# Mutations in a nanobody against DNA-binding protein SSO0352

Target, DNA-binding protein SSO0352: MSTPNSYDDEELEELLRRKAAQEQKRIEEERKRKAELESQKESILRVILTPEARQRLTNIKLVKPEFAESLENQLIALAQSGRIKIPITDEELKQILEQISQQNRRDFKIQIRERGWK

Starting nanobody, numbered sequentially along the chain: QVQLVESGGGLVQAGASLRLSCAASGSFSSVIIVIMGWYRQAPGKQRELVAAIDSLSGDTNYADSVKGRFTISRDRAKNMVYLQMNSLKPEDTAVYYCNFEILKGNSFESSWGQGTQVTVSS

Co-folded model of the target and the binder:
């Protein structure tokens, strides 16, 4: 049994090393891009929300991070549209949240009736 | 996805009152209601704004021809909008349409009802 061909092992190790380095570089650049976008989003939110509304959204993010992020994107779109006055107040944010909450209750009620819930 | 159904139209004499109602139903997932309003279209005329209400602030806007006679209001809990029409005139005869301007996800959409006929006889 002959020894493994050493130049084949070196070529494979170098290829794996380049792939790993390339992947690590890609991950690092994506992480930087995400951080920059989050910083920009935070700056926009400071302009479009009152301090009280911003605090409420931060509290929601601690409990429901995916919901809060979706809501942030909607609030930014709403503010940029020119259809409403900015900054969005805490009372207005509560009205949005109440609307969403009542819709969820309606959907639950419909499911109960369809399944014959008692 | 959001569906609007108007009610409360009919035939009345000049000087009478009517109250139009608009109920929203369907899927509201990721929906923010921005503006609710009433439009009308008389035969051979273009559809015109009658009244609108900002869903968040409650600020209202009225056509000059209806100021002081018509009142828009909303029920946030039920996603309903109303148009109280007082001192009706023959010139108010039209099909009245409910309209919601909504933000669904990141896209703005306009939802319209099928309309309710209001006829005011002299």

Every structure and binding effect described here was predicted by computation, not measured.

## Trial 1: L103V

L103V shortened a leucine in the binder's CDR3 that lay against the target's Gln74 and Leu78. The variant was predicted to bind worse, so the starting design remained the reference. No reliable bound position emerged, but valine may have been too short to reach this part of the target helix.

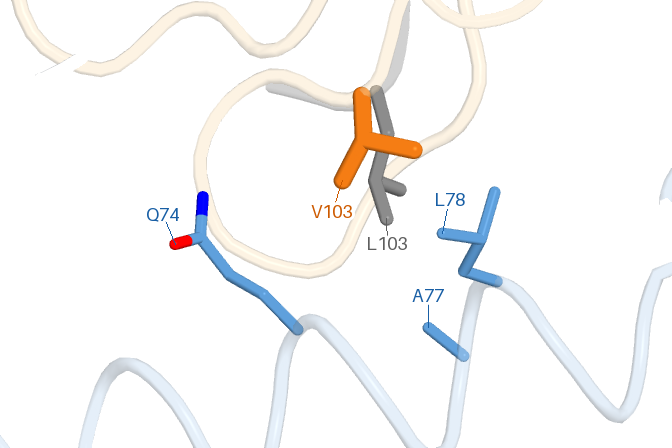
L103V beside target Gln74, Ala77 and Leu78, with the old side chain gray, the new one orange and target residues blue. These views use one predicted model apiece and draw its polar contacts as dashes; the description keeps to bonds found in a majority of the models.

## Trial 2: S30G and N106L

S30G removed the side chain of a CDR1 serine whose backbone hydrogen-bonded to target Gln74, and N106L replaced a CDR3 asparagine that only grazed target Asn73 and Gln74. Predicted affinity was higher, and both mutations entered the reference. Gly30 kept the backbone bond, while Leu106 settled against Asn73 and Gln74. Leucine can cover the carbon portions of these polar side chains, a plausible source of the gain, although neither mutation was tested alone.

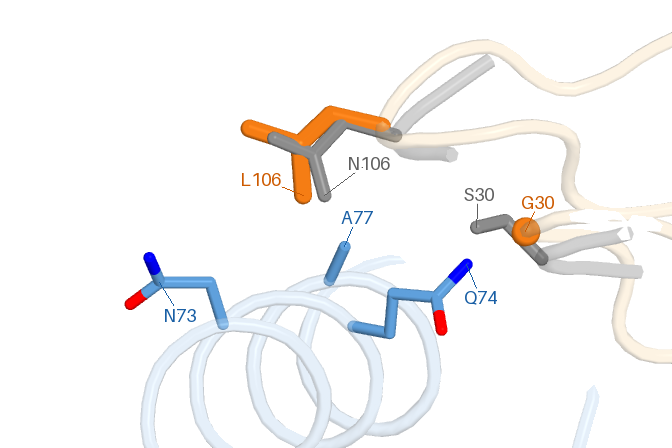
N106L and S30G with target Asn73, Gln74 and Ala77.

## Trial 3: V34T and G105V

V34T introduced a hydroxyl where a CDR1 valine touched target Leu78 and Arg83. G105V added a branched side chain to a CDR3 glycine whose backbone hydrogen-bonded to target Gln74. The pair was expected to hurt binding badly and was dropped. The variant could not be placed on the target with confidence. A polar group beside Leu78 and strain in the CDR3 backbone were both possible causes.

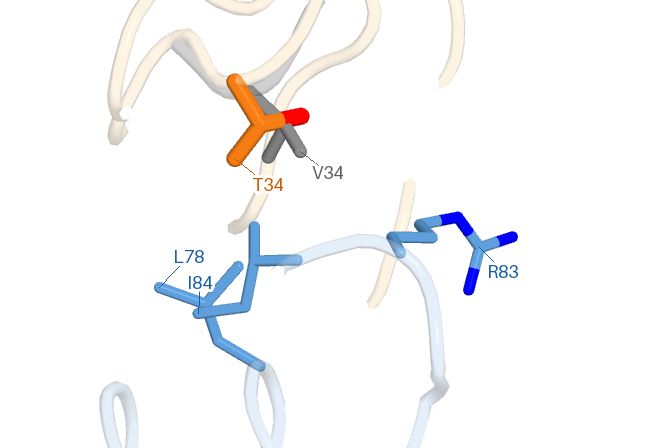
V34T laid onto the reference pose, with target Leu78, Arg83 and Ile84.

## Trial 4: I35G

I35G stripped the side chain from a CDR1 isoleucine that had no consistent contact with the target. This design was predicted to bind better and became the reference. Gly35 made no consistent contact either, so the contacts did not explain the gain. Removing bulk may have let neighbouring binder residues sit more comfortably.

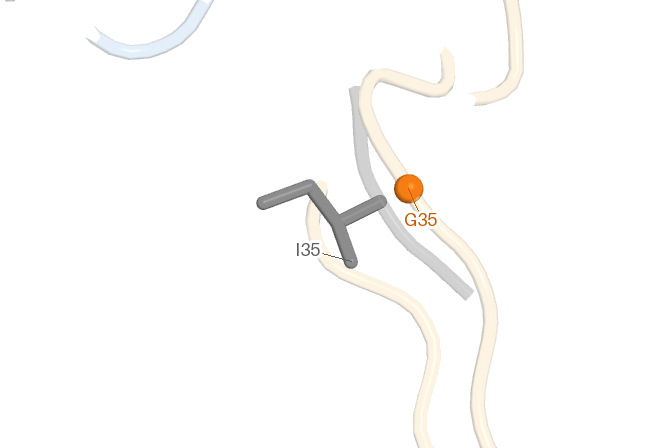
I35G, with no target residue near enough to draw.

## Trial 5: G105L

G105L put leucine in place of the CDR3 glycine that bonded through its backbone to target Gln74. Predicted affinity was far lower, and the reference kept its glycine. The complex had no dependable modelled arrangement. Together with the earlier variant carrying valine here, this single mutation suggested that the loop needed either glycine's small size or its unusual backbone freedom.

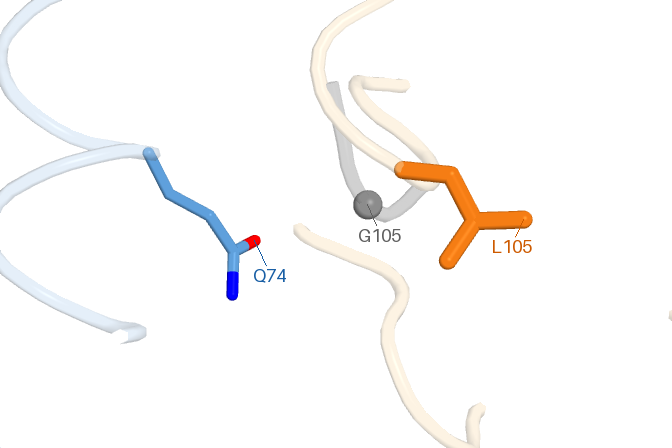
G105L with target Gln74.

## Trial 6: I32T

I32T placed a smaller, more polar residue at a CDR1 position that rested against target Gln74 and Ile96. The variant was predicted to bind much worse and was set aside. Its binding geometry was uncertain. Isoleucine had bridged two helical stretches of the target, and threonine probably offered too little nonpolar surface to do the same.

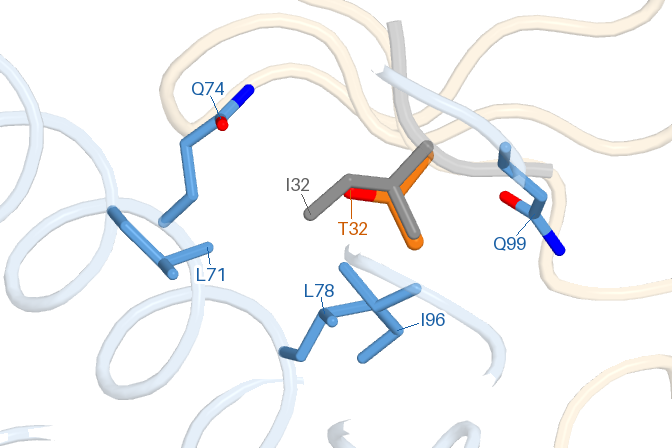
I32T laid onto the reference pose, among target Leu71, Gln74, Leu78, Ile96 and Gln99.

## Trial 7: L103M

L103M exchanged the CDR3 leucine contacting target Gln74 and Leu78 for a longer, unbranched side chain. The mutation was expected to hurt, and the reference stood. Met103 touched both residues and also target Ala77, while the binder shifted on the target. With both valine and methionine faring worse, leucine's particular shape seemed to matter more than hydrophobicity or reach alone.

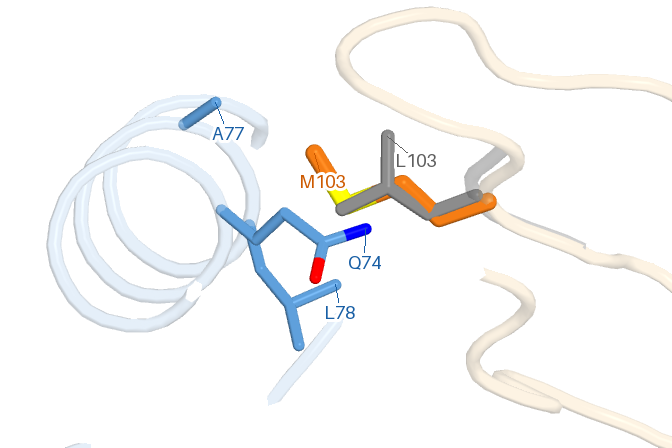
L103M with target Gln74, Ala77 and Leu78.

## Trial 8: V34I and F108R

V34I enlarged the CDR1 valine next to target Leu78. F108R put a positive charge in place of a CDR3 ring that lay across target Leu78, Ser81 and Arg83. Predicted affinity was much lower, and neither mutation was kept.

Ile34 reached Leu78 and Arg83, but Arg108 rested only on Ser81 and brought its charge close to Arg83. The binder moved, and its Leu106 lost contact with target Gln74. Repulsion between the arginines and loss of the ring were likely causes, though a cost from V34I could not be excluded.

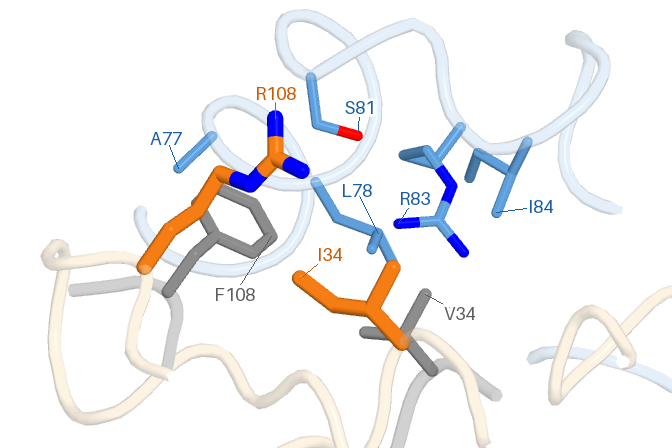
F108R and V34I with target Ala77, Leu78, Ser81, Arg83 and Ile84.

## Trial 9: D54S

D54S removed the charge from a CDR2 aspartate that only brushed target Arg83. It was expected to help and was carried into the reference. Ser54 had no persistent target contact, the binder changed position, and its Gly30 lost the backbone bond to target Gln74. These contacts gave no clear reason for the gain. Perhaps the aspartate had been partly shielded from water without a good salt bridge to compensate.

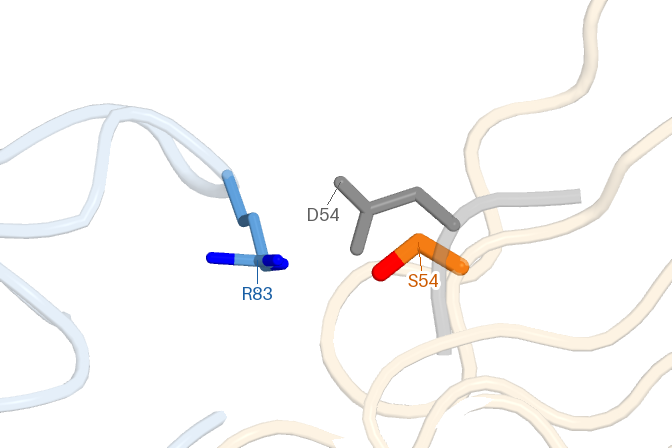
D54S with target Arg83.

## Trial 10: G30N and E101Q

G30N added an amide at a CDR1 glycine that now lightly touched target Gln74 and Gln103. E101Q neutralized a CDR3 glutamate that lay against target Arg83 and formed a salt bridge with it. The variant was predicted to bind far worse and was discarded. No trustworthy complex was obtained. Glutamine keeps roughly glutamate's shape but cannot pair charges, so loss of the salt bridge was the leading suspect, with the share of G30N unknown.

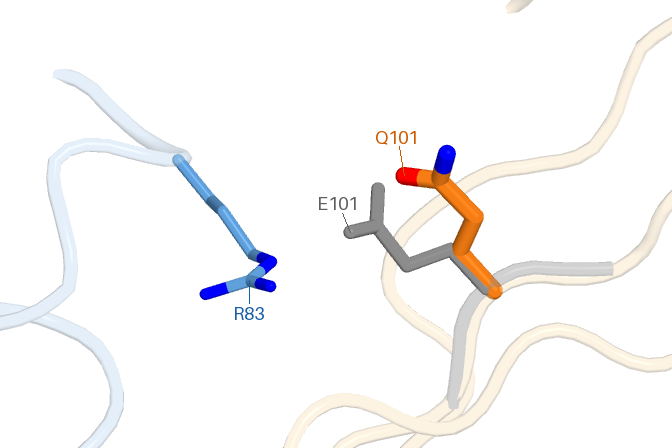
E101Q laid onto the reference pose, with target Arg83.

## Trial 11: V31I and L56N

V31I enlarged a CDR1 valine whose backbone hydrogen-bonded to target Gln103. L56N put a polar residue where a CDR2 leucine leaned on target Glu92 and Ile96. Together they were expected to hurt severely, leaving the reference unchanged. The variant's placement was unresolved. Asparagine would be a poor cover for nonpolar Ile96, which made L56N the likelier cause, but the trial did not separate the two.

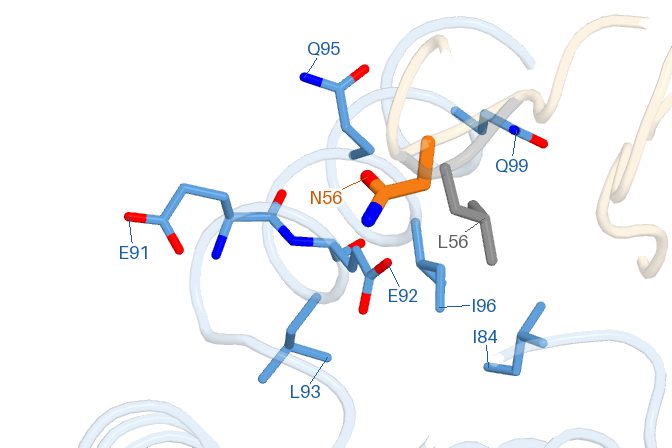
L56N laid onto the reference pose, with nearby target residues including Glu92, Gln95 and Ile96.

## Trial 12: S27R and V31A

In CDR1, S27R replaced a serine with no regular target contact, and V31A trimmed the valine whose backbone bonded to target Gln103. Predicted affinity was about the same, so the pair was not adopted.

Arg27 formed a salt bridge with target Glu114, and Ala31 kept the backbone bond. Elsewhere, binder Ser55 gained a hydrogen bond to target Gln99, while binder Phe28 lost its backbone bond to Gln103. Gains and losses may have cancelled, or the new salt bridge may have been too exposed to water to add much.

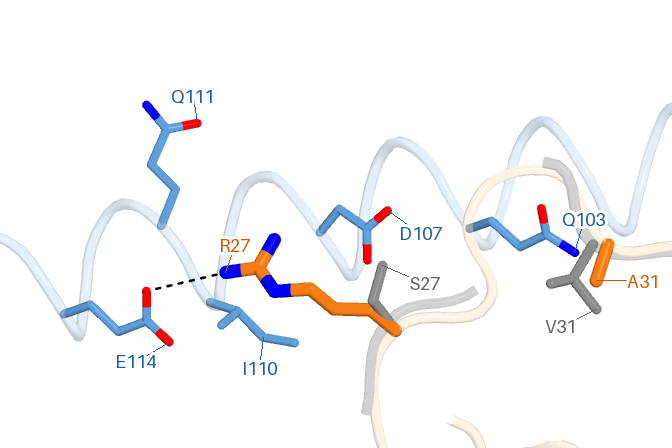
V31A and S27R with target Gln103, Asp107, Ile110, Gln111 and Glu114.

## Trial 13: I33Q

I33Q substituted glutamine for a CDR1 isoleucine whose backbone hydrogen-bonded to target Gln99. The design was predicted to bind worse, and isoleucine stayed. Gln33 preserved the bond and also lay against Gln99, so the contacts did not account for the loss. The branched isoleucine may have helped hold the loop in shape.

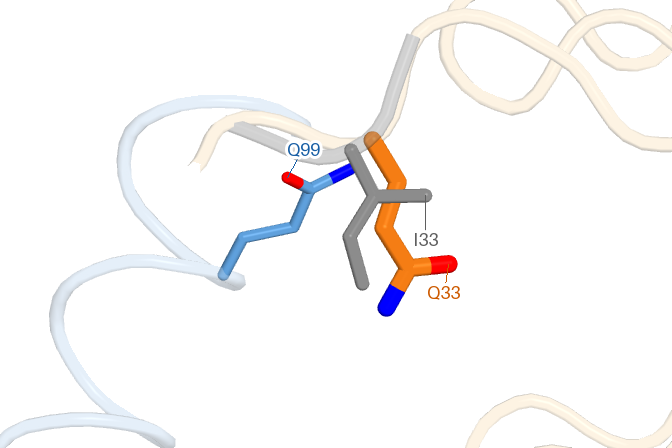
I33Q with target Gln99.

## Trial 14: L106F and F108W

Both mutations enlarged CDR3 residues: L106F the leucine on target Asn73 and Gln74, and F108W the phenylalanine on target Ala77, Leu78, Ser81 and Arg83. Predicted affinity was lower, and the reference was retained. Phe106 kept the same partners, but Trp108 no longer touched Ala77, and binder Val34 lost its contact with Leu78. The added bulk of one or both residues probably disturbed the fit around this patch.

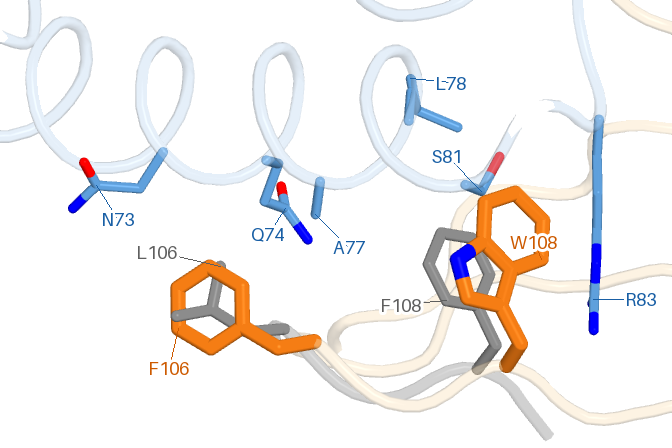
F108W and L106F with target Asn73, Gln74, Ala77, Leu78, Ser81 and Arg83.

## Trial 15: G26A and E101R

G26A added a methyl group to a CDR1 glycine without a stable target contact, and E101R reversed the charge of the CDR3 glutamate paired with target Arg83. The combination was expected to hurt greatly and was rejected. It gave no convincing bound structure. An arginine facing Arg83 would turn attraction into repulsion. Both variants lacking Glu101 thus pointed to a need for its negative charge, although each carried a second mutation.

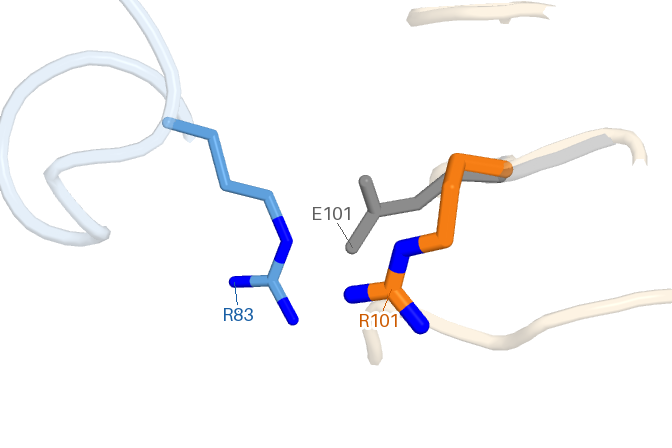
E101R laid onto the reference pose, with target Arg83.

## Trial 16: G26N

G26N placed asparagine at the same CDR1 glycine, which had no lasting contact with the target. Predicted binding was essentially unchanged, and the reference kept glycine. Asn26 found no regular partner, and binder Phe28 lost its backbone bond to target Gln103, suggesting that this bond contributed little.

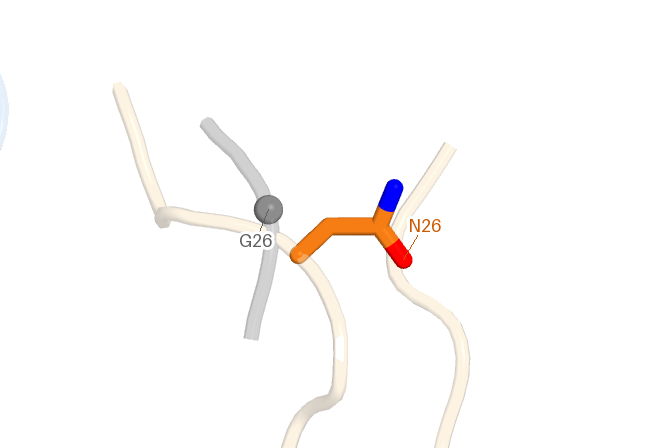
G26N, with no target residue near enough to draw.

## Trial 17: S27A

S27A removed the hydroxyl from a CDR1 serine that did not consistently touch the target. The mutation was expected neither to help nor to hurt and was not kept. Ala27 also stayed largely clear of the target. As with arginine earlier, the position appeared tolerant, probably because it lay at the edge of the interface.

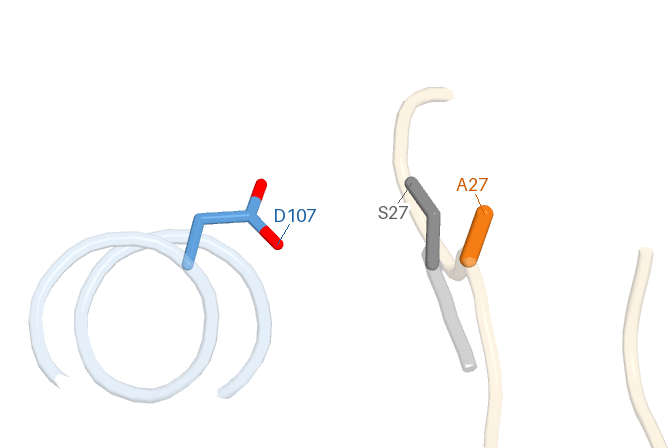
S27A with target Asp107.

## Trial 18: G30P

G30P put a rigid proline in place of the CDR1 glycine that skimmed target Gln74 and Gln103. The variant was predicted to bind about as well as the reference, which stayed in place. Pro30 lightly touched target Ile100, Gln103 and Asn104, and binder Phe28 lost its backbone bond to Gln103. Glycine's flexibility therefore seemed unnecessary here.

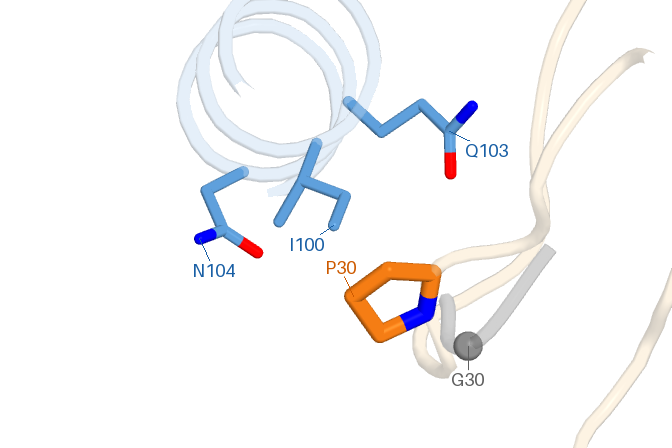
G30P with target Ile100, Gln103 and Asn104.

## The final design

The best design carried S30G, I35G, D54S and N106L. It was predicted to bind far better than the starting nanobody, with moderate confidence in the modelled interface.

Final sequence: QVQLVESGGGLVQAGASLRLSCAASGSFSGVIIVGMGWYRQAPGKQRELVAAISSLSGDTNYADSVKGRFTISRDRAKNMVYLQMNSLKPEDTAVYYCNFEILKGLSFESSWGQGTQVTVSS

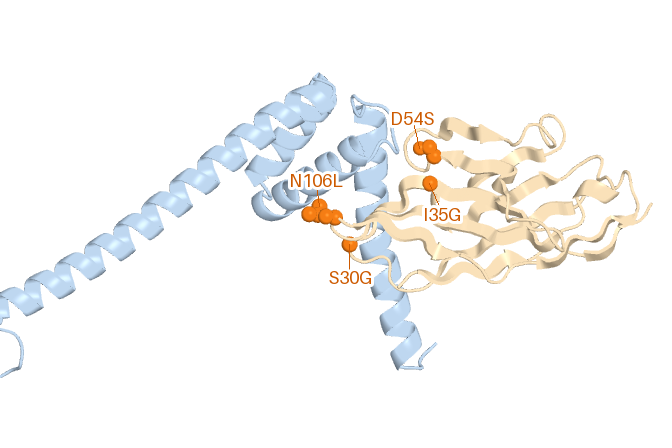
The final complex, with the target pale blue, the binder pale orange and side chains that differ from the start as orange spheres.

## What this target wants from a binder

The predictions favored closely fitted nonpolar side chains over the target surface from Asn73 to Arg83 and around Ile96. On the binder, single mutations supported Ile32 and Leu103 most directly. Paired mutations pointed, less certainly, to Val34 against target Leu78, Leu56 against Glu92 and Ile96, Leu106 against Asn73 and Gln74, and Phe108 across Ala77, Leu78, Ser81 and Arg83. They also favored a negative charge at binder position 101, opposite target Arg83.

Among the binder residues bonding through their backbones, glycine was preferred at 105, facing target Gln74, and isoleucine over glutamine at 33, facing target Gln99. Small residues were favored at binder positions 35 and 54, though neither made a consistent target contact. Positions 26, 27, 30 and 31 each accepted some substitution with little predicted effect.

The changes to avoid, by these predictions, were polar or shorter replacements at the nonpolar contacts, bulk at binder position 105, larger rings at 106 and 108 together, and positive charge near target Arg83. Extra contacts alone were no guarantee of higher predicted affinity.